# Reading an antibody interface with a CGGC domain-containing protein

The starting design is an antibody Fv whose heavy chain (HC) and light chain (LC) loops sit across a largely helical face of a bacterial CGGC domain-containing protein.

Target sequence: MIDLNSKDYVVIVQCHIVKERCPGYNCEKAFHERTGGFAAYSRDKAYRTLNLTCGGCCGRALHRKLSNLTRRIKKQEGIDKSRIVVQLSSCITKDNFHAPPCPHLEYLKTLIARLGLDVREDTHISETSEKRRKAGLYSTNKDIE

Starting design: VH: QVQLQESGPGLVKPSETLSLTCTVSGFSHISGGDHWVRQAPGKGLEWLGVINLEGETYYNTPFTSRLTISVDTSKNQFSLKLSSVTAADTAVYYCAREDSPVDVHWGQGTLVTVSS VL: EIVLTQSPDFQSVTPKEKVTITCRASQSVYWSLHWYQQKPDQSPKLLIKHASKLVSGIPSRFSGSGSGTDFTLTINSLEAEDAATYYCQQIWGYRETFGQGTKLEIK

Predicted structure:
């Protein structure tokens, strides 16, 4: 279990493709309100937030950005990477209206873990999308050739 | 099409340094890094180390004092140096590129014999 | 160090039969496990990535399952060309490891 009270930084990672149309509002709102995937975060603790995308290329850009971040924070603030948590957005981890789950989800988590960073899943979870997922209405992982 | 080819001396004397180069041709995107793996005759695969896309190296524990992996991005090459070799280092040496979660490209392997 | 233990070390099998090879990790590697096939004098060939995802161009008789510490490679209806040594590999950390290998022979 990840100790969220020990964290100073929450790095929210969104799908690069979805971000072409999505402003990230619902992810920010979910974090601000401590709802959805952020429900375990204390309302009494302030966190510094960063918003990144996966970069759309098998995690290469994400690994570079997170590696850069851990080095900068350590060098400039003396803060260890154990005080960072990465939150993968629901647009990466779940079926949704805009896209299927990222086909590289397992590899993204591997790359984050290789950096020594804690990872959590999900951000905003809409009631409508959850009903559709439970009903099997998203036909998302069919046969990409 | 991505291709990897190992090159270097096939015979190395004991106590000397084994040095190999992997040349990568074709277009590829490194995502997980460039790896070296070896296989002693009749034995299993042994992972030696990796250099990741930020240039950081990670070595298999028994090799940390003897192994150096480096990269020359201008030539699309990465290299292995293993110092103070003995007969136990005789093996087929493979280079491999982890360029996406879907693709791991392997070289054909090169036999290096450590003998007087 | 994460140790991968394969079972069996060796198996002699009849064509068309189902073959199961297991790989057990000394600690959780989640889904970060690959399966390779290696024939004599050849480079390893990736069969299954991330525990269960079949690599493009690999015959559908190969499948993988499992997560965490226990993984299985299955060959449904073995073909003669499947005689080879099979390795699991964990890629969870940068310090990767291979299992000791499982050699399959055709009766």
């Amino acid at each position: 279990m990840i100790d969220l009270n020990s964290k100073d930084y929450v790095v929210i990672v969104q799908c690069h493709i979805v971000k072409e149309r999505c402003p990230g509002y619902n992810c920010e709102k979910a974090f601000h309100e401590r709802t959805g995937g952020f429900a375990a975060y204390s309302r009494d603790k302030a966190y510094r937030t960063l918003n990144l995308t996966c970069g759309g290329c098998c995690g290469r850009a994400l690994h570079r950005k997170l590696s850069n971040l851990t080095r900068r924070i350590k060098k400039q603030e003396g803060i260890d990477k154990s005080r960072i948590v990465v939150q993968l957005s629901s647009c990466i981890t779940k079926d949704n209206f805009h896209a299927p789950p990222c086909p590289h989800l397992e590899y993204l988590k591997t790359l984050i873990a290789r950096l020594g960073l804690d990872v959590r899943e999900d951000t905003h979870i809409s009631e409508t999308s959850e009903k559709r997922r439970k009903a099997g209405l998203y036909s998302t992982n069919k046969d990409i050739e | 099409q991505v291709q990897l080819q190992e090159s270097g001396p096939g015979l190395v004397k004991p106590s000397e340094t084994l040095s190999l180069t992997c040349t990568v041709s074709g277009f590829s995107h490194i995502s997980g890094g460039d790896h070296w793996v070896r296989q002693a005759p009749g034995k299993g695969l042994e992972w030696l180390g990796v250099i990741n896309l930020e240039g950081e190296t990670y070595y298999n524990t028994p090799f940390t004092s003897r192994l150096t992996i480096s990269v020359d991005t201008s030539k699309n090459q990465f290299s292995l140096k293993l110092s103070s070799v003995t007969a136990a280092d005789t093996a087929v040496y493979y280079c491999a590129r982890e360029d996406s979660p879907v693709d791991v490209h392997w070289g054909q392997g090169t036999l290096v014999t450590v003998s007087s | 160090e994460i140790v991968l233990t394969q079972s069996p070390d060796f198996q002699s099998v009849t064509p068309k039969e189902k073959v199961t090879i297991t790989c057990r990790a000394s600690q959780s590697v989640y889904w970060s496990l690959h399966w390779y096939q290696q024939k004599p004098d050849q480079s390893p060939k990736l069969l299954i990535k991330h525990a269960s995802k079949l690599v493009s161009g690999i015959p559908s008789r190969f499948s993988g399952s499992g997560s965490g510490t226990d993984f299985t490679l299955t060959i449904n209806s073995l073909e003669a060309e499947d005689a080879a040594t099979y390795y699991c590999q964990q890629i969870w950390g940068y310090r990767e490891t291979f299992g000791q290998g499982t050699k399959l022979e055709i009766k």

Numbering runs sequentially along each chain, without an antibody scheme. Every structure and change in binding here is computed, and none is measured.

Target Tyr107 is surrounded by residues from both chains, while target Arg114 pairs with HC Glu98 and LC Glu96. HC Glu54 and LC Tyr94 hydrogen-bond to target His63, and LC Lys53 pairs with target Glu106. Each candidate is made from, and compared with, the best design so far, the incumbent.

## HC Ile30Leu and HC Leu53Gly

Suppose HC Ile30Leu and HC Leu53Gly are introduced: what happens to binding? It is predicted to weaken greatly.

In the incumbent, the HC Ile30 backbone hydrogen-bonds to target Arg60, and HC Leu53 grazes target Arg60, His63 and Arg64. The candidate cannot be placed reliably. Glycine may loosen its loop and remove nonpolar cover, but either substitution could be responsible.

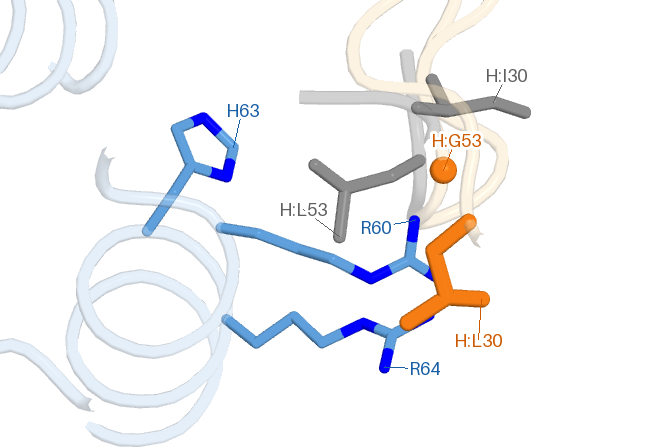
HC Ile30Leu and Leu53Gly are overlaid on the incumbent's pose, with old side chains gray, new ones orange, and target Arg60, His63 and Arg64 blue. Dashes in these pictures mark polar contacts in a single prediction; the text counts only contacts that most of the models share.

## HC Glu98Arg

Would we regret ordering HC Glu98Arg? Probably, since modelled binding is far worse.

HC Glu98 lies against target Tyr107, hydrogen-bonds to it and forms a salt bridge with target Arg114. No dependable pose emerges with arginine, plausibly because a positive charge now faces another positive charge.

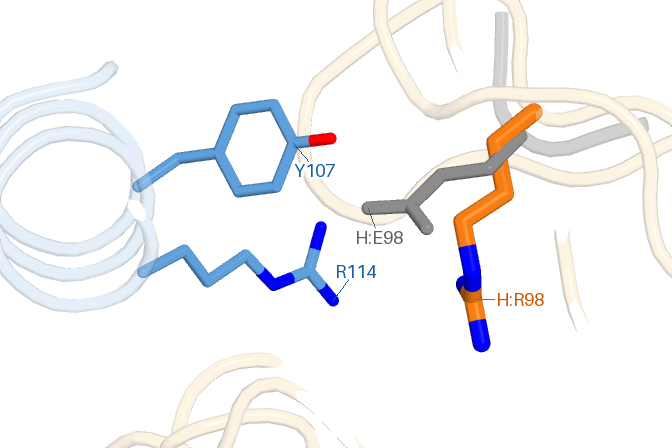
HC Glu98Arg is laid onto the incumbent's pose beside target Tyr107 and Arg114.

## HC Glu54Ala and LC Tyr94Trp

Is binding lower or higher after HC Glu54Ala with LC Tyr94Trp? Much lower, by prediction.

Both original residues hydrogen-bond to target His63, and LC Tyr94 also rests on target Arg114. Alanine lacks the carboxylate, and the bulkier tryptophan lacks the hydroxyl. Losing those groups may explain the decline, although the new arrangement is uncertain.

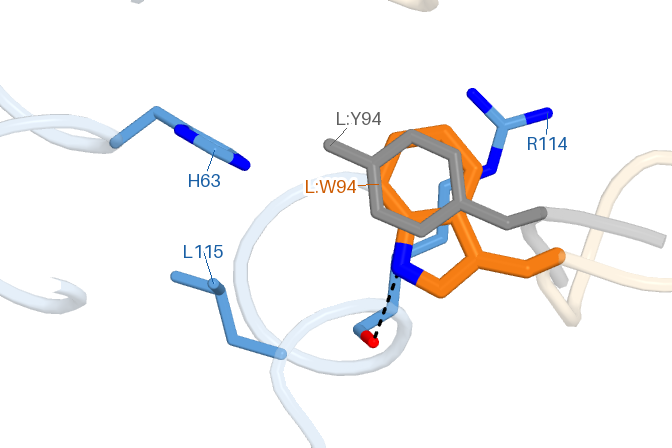
LC Tyr94Trp appears with target His63, Arg114 and Leu115.

## LC Tyr30Arg

Is LC Tyr30Arg affinity-enhancing, affinity-reducing or neutral? It is predicted to be about neutral.

The tyrosine has no lasting contact with the target, and arginine only brushes target Val119. Little is lost or gained, and the starting design remains the incumbent.

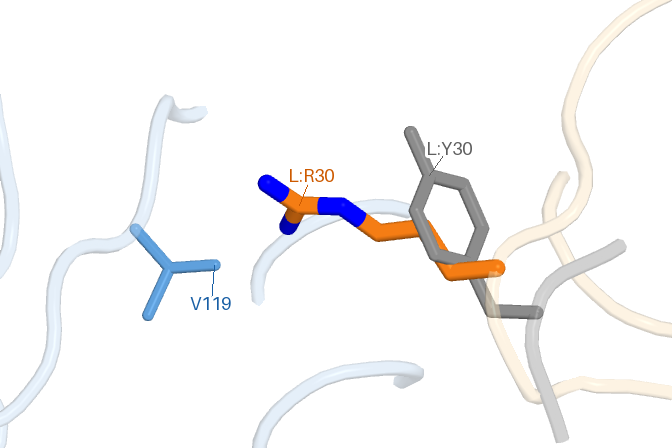
LC Tyr30Arg is shown near target Val119.

## HC Ser31Tyr and LC Tyr94His

What would you anticipate from HC Ser31Tyr with LC Tyr94His? The prediction is a steep decline in binding.

HC Ser31 nestles against target Tyr107 and hydrogen-bonds to it, so a large ring may not fit. Histidine at LC 94 may fall short of target His63, which tyrosine reaches. Without a trustworthy pose, both explanations remain inferences.

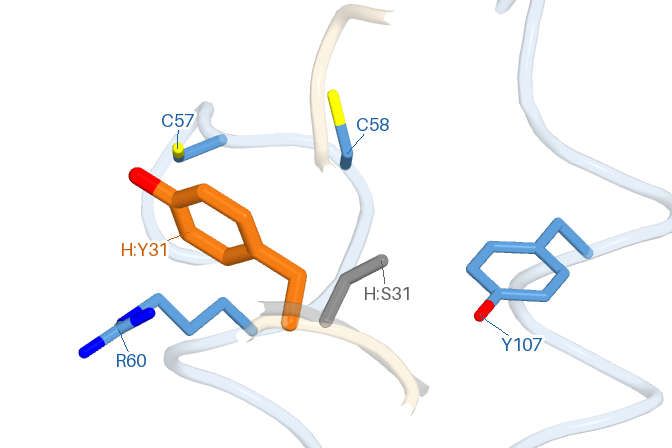
HC Ser31Tyr is overlaid on the incumbent's pose near target Cys57, Cys58, Arg60 and Tyr107.

## HC Glu54Gln and LC Gly93Trp

Suppose we introduce HC Glu54Gln and LC Gly93Trp: how does binding respond? It is expected to weaken sharply.

HC Glu54 meets target His63 and Ser67, and glutamine keeps its shape but drops its charge. Tryptophan adds bulk where LC Gly93 skims target Arg114. The candidate has no well-defined placement, and the effects of charge and bulk cannot be separated.

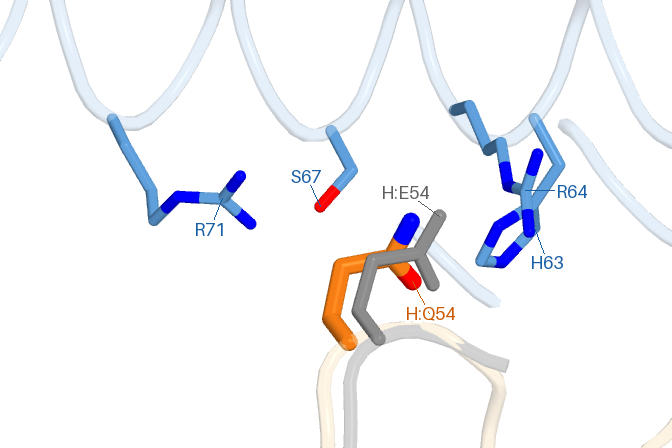
HC Glu54Gln is laid onto the incumbent's pose among target His63, Arg64, Ser67 and Arg71.

## HC Pro101Trp and HC Val102Asn

Is HC Pro101Trp with HC Val102Asn an order we would regret? Probably, as computed binding falls a long way.

HC Pro101 rests on target Cys58, and HC Val102 on target His104. Exchanging a rigid proline for a large aromatic and a nonpolar valine for an amide may reshape CDR-H3, though the modelled complex is too uncertain to confirm it.

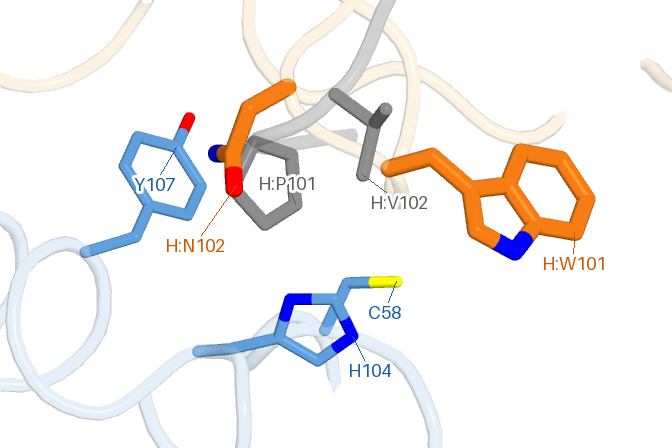
HC Pro101Trp and Val102Asn are overlaid on the incumbent's pose beside target Cys58, His104 and Tyr107.

## HC Ser100Gly and LC Tyr94Asn

Do HC Ser100Gly and LC Tyr94Asn leave binding lower or higher? Predicted binding is lower.

Glycine removes the side chain where HC Ser100 meets target Cys58. Asparagine is probably too short to reach target His63 and cover target Arg114 as LC Tyr94 does. The new contacts are unresolved, so neither substitution takes sole blame.

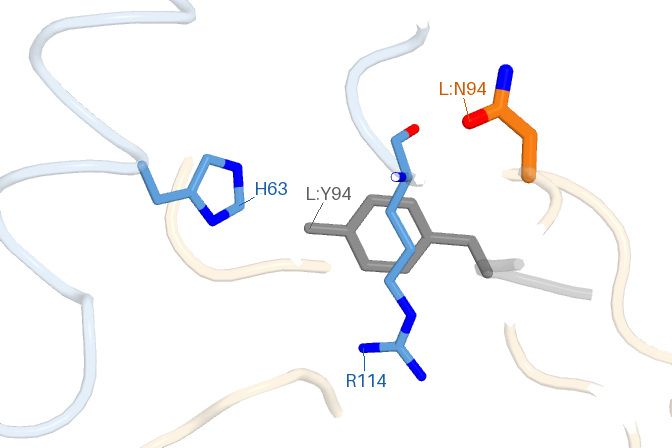
LC Tyr94Asn appears with target His63 and Arg114.

## LC Gly93Tyr

How would you classify LC Gly93Tyr: enhancing, reducing or neutral? Its computed effect on affinity is roughly neutral.

Glycine and tyrosine alike make only glancing contact with target Arg114. The position apparently has room for this ring but gains nothing from it, so glycine stays.

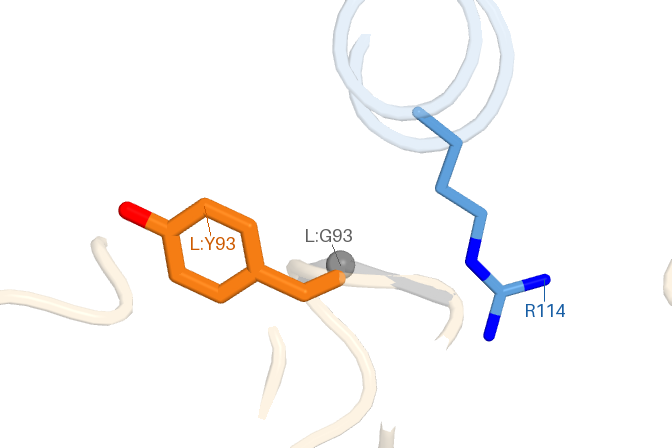
LC Gly93Tyr is shown beside target Arg114.

## HC Gly32Ile and LC Tyr30Arg

If you try HC Gly32Ile with LC Tyr30Arg, what do you expect? Modelled binding improves, and both substitutions enter the new incumbent.

HC Gly32 offers a backbone hydrogen bond to target Tyr107, whereas isoleucine lays a nonpolar side chain against target Tyr107 and Leu111. LC Arg30 replaces an idle tyrosine and forms a salt bridge with target Asp118.

Nearby, HC Leu53 settles on target His63, while HC Glu54 loses its hydrogen bond there. Target Tyr107 loses its hydrogen bond with HC Ser31 and its packing with HC Glu98. Because LC Tyr30Arg alone is neutral, the isoleucine appears necessary for the gain, though the salt bridge may help in this setting.

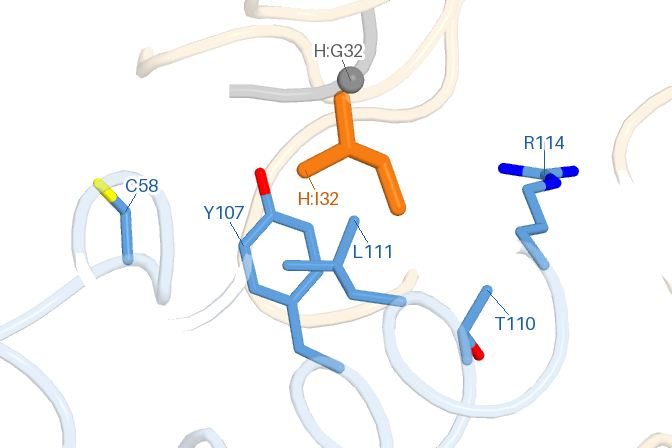
HC Gly32Ile is shown among target Cys58, Tyr107, Thr110, Leu111 and Arg114.

## HC Leu53Tyr and HC Val102Ile

Suppose HC Leu53Tyr and HC Val102Ile are added: what becomes of binding? It is predicted to become far weaker.

HC Leu53 now lies against target Arg60 and His63, with its backbone hydrogen-bonded to that arginine, and HC Val102 touches target Tyr107. Both replacements are larger and may crowd the interface, but no credible pose is available to show where.

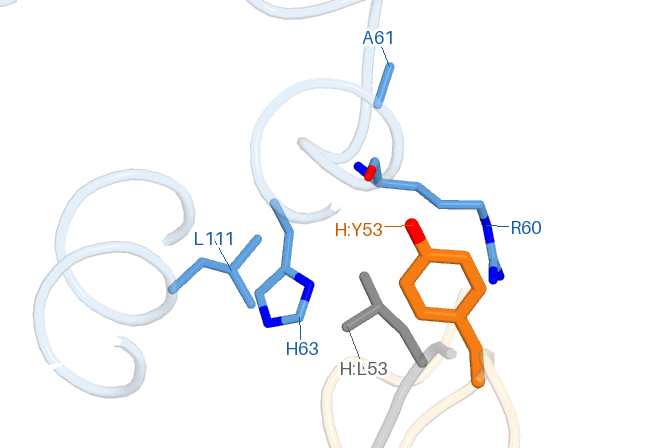
HC Leu53Tyr is laid onto the incumbent's pose near target Arg60, Ala61, His63 and Leu111.

## HC Ile32Leu and LC Glu96Asp

Would we regret ordering HC Ile32Leu with LC Glu96Asp? No, predicted binding improves, and both are carried forward.

Leucine keeps isoleucine's contacts with target Tyr107 and Leu111 and also reaches target Thr110 and Arg114, perhaps because it branches farther from the backbone. LC Asp96 preserves the salt bridge to target Arg114 with a shorter, less flexible side chain. Either or both could supply the gain.

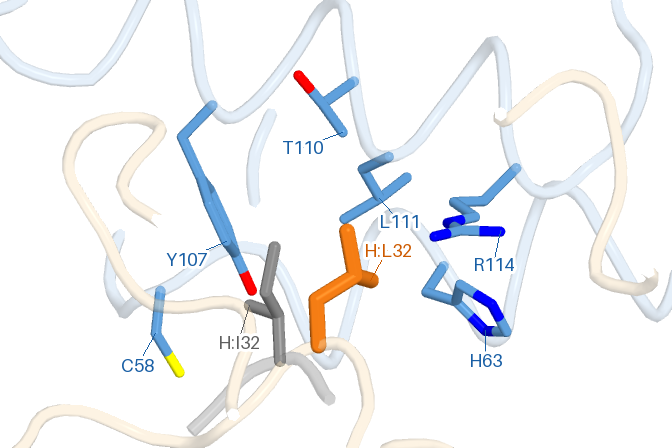
HC Ile32Leu appears among target Cys58, His63, Tyr107, Thr110, Leu111 and Arg114.

## LC Ser32Ala

Is binding lower or higher after LC Ser32Ala? It is computed to be higher, making this candidate the incumbent.

LC Ser32 hydrogen-bonds to target Thr110 in the starting design, but by now only grazes target Ala113, as does alanine. The difference appears next door, where LC Trp31 gains packing against target Ala113 and Val119. Removing an unneeded hydroxyl may let that ring settle onto the nonpolar patch.

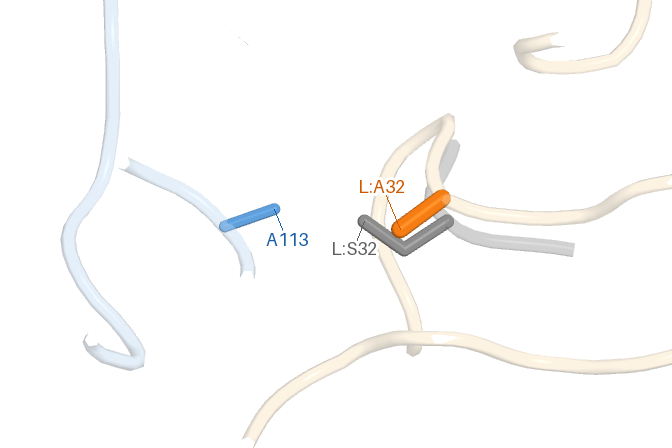
LC Ser32Ala is shown beside target Ala113.

## HC Ile30Glu

Does HC Ile30Glu count as enhancing, reducing or neutral? Predicted affinity is about the same, so it is neutral and the incumbent stands.

Both residues rest against target Cys58, and glutamate adds a salt bridge to target Arg60. The cost of drawing charged groups away from water may offset their attraction.

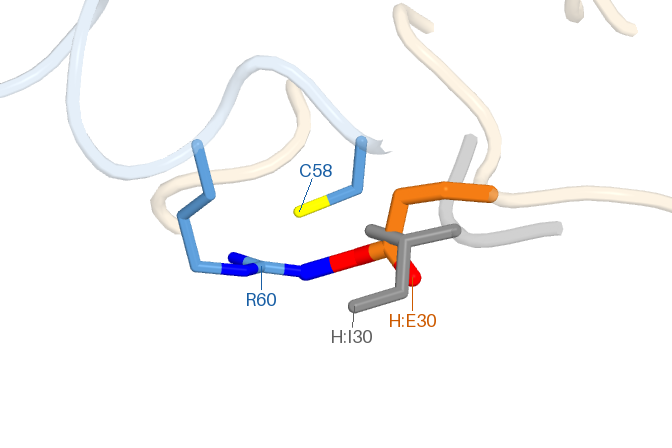
HC Ile30Glu appears with target Cys58 and Arg60.

## HC Leu32Ile and HC Val102Ser

What would you anticipate from HC Leu32Ile with HC Val102Ser? Essentially no change in binding is predicted, and neither is kept.

Isoleucine gives up target Arg114 but retains target Tyr107, Thr110 and Leu111. Serine keeps valine's contact with target Glu106, trading contact with target Tyr107 for a hydrogen bond to target Thr110. HC Leu53 also reaches target Leu111, so gains and losses may cancel.

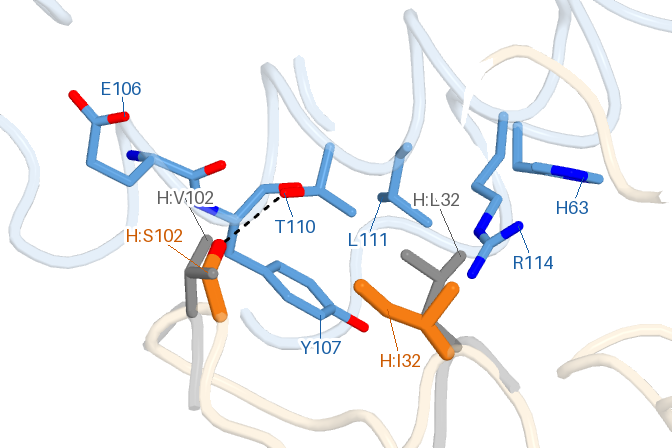
HC Leu32Ile and Val102Ser are shown with target His63, Glu106, Tyr107, Thr110, Leu111 and Arg114.

## HC Ser100Thr and LC Gly93Met

Suppose HC Ser100Thr and LC Gly93Met go in: what happens to binding? Little change is expected, and the incumbent stays.

Threonine remains against target Tyr107 but loses serine's hydrogen bond to target His104. Methionine keeps glycine's backbone hydrogen bond with target Ala113, loses the one to target Arg114 and leans on target Gly116.

Elsewhere, HC Leu53 meets target Leu111, HC Glu54 hydrogen-bonds to the backbone of target Arg64, and the LC Ile91 backbone bonds to target Arg114. HC Leu32 withdraws from target Thr110 and Arg114, completing what looks like an even exchange.

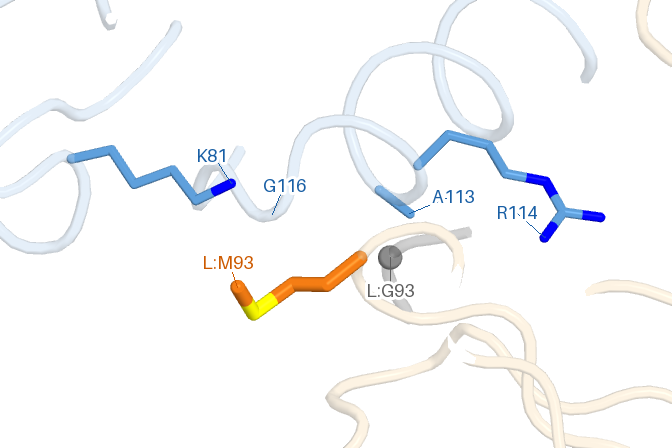
LC Gly93Met appears with target Lys81, Ala113, Arg114 and Gly116.

## The final design and what the target favors

The best design carries HC Gly32Leu with LC Tyr30Arg, Ser32Ala and Glu96Asp. Its interface is modelled with confidence, and it is predicted to bind far better than the start.

Final design: VH: QVQLQESGPGLVKPSETLSLTCTVSGFSHISLGDHWVRQAPGKGLEWLGVINLEGETYYNTPFTSRLTISVDTSKNQFSLKLSSVTAADTAVYYCAREDSPVDVHWGQGTLVTVSS VL: EIVLTQSPDFQSVTPKEKVTITCRASQSVRWALHWYQQKPDQSPKLLIKHASKLVSGIPSRFSGSGSGTDFTLTINSLEAEDAATYYCQQIWGYRDTFGQGTKLEIK

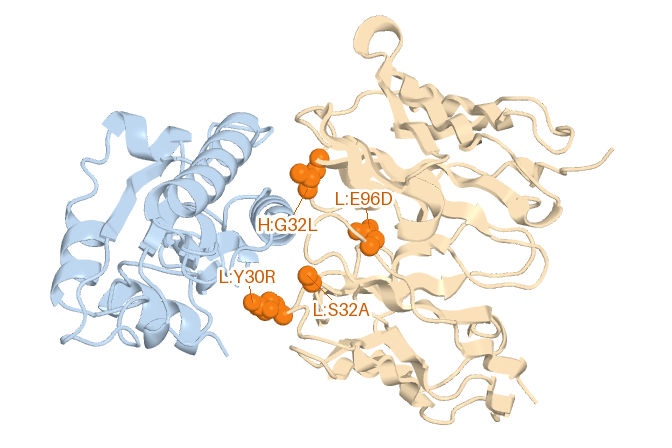
The final complex shows the target in pale blue and the binder in pale orange, with side chains that differ from the start as orange spheres.

The predictions favor a branched nonpolar residue at HC 32 against target Tyr107 and Leu111, with acids at HC 98 and LC 96 to meet target Arg114. They favor alanine at LC 32, in a design where LC Trp31 and Trp92 cover the patch around target Ala113. The preferred interface also keeps LC Tyr94 and HC Leu53 at target His63, and pairs HC Glu54, LC Lys53 and LC Arg30 with target Arg64, Glu106 and Asp118, respectively.

The clearest thing to avoid is arginine at HC 98. Candidates that replace LC Tyr94 or HC Leu53, Glu54 or Pro101 also fare poorly, although each carries a second substitution. Tyrosine at LC 93 or an extra salt bridge from HC 30 brings no clear predicted benefit. This target appears to reward close nonpolar packing beside well-matched charges.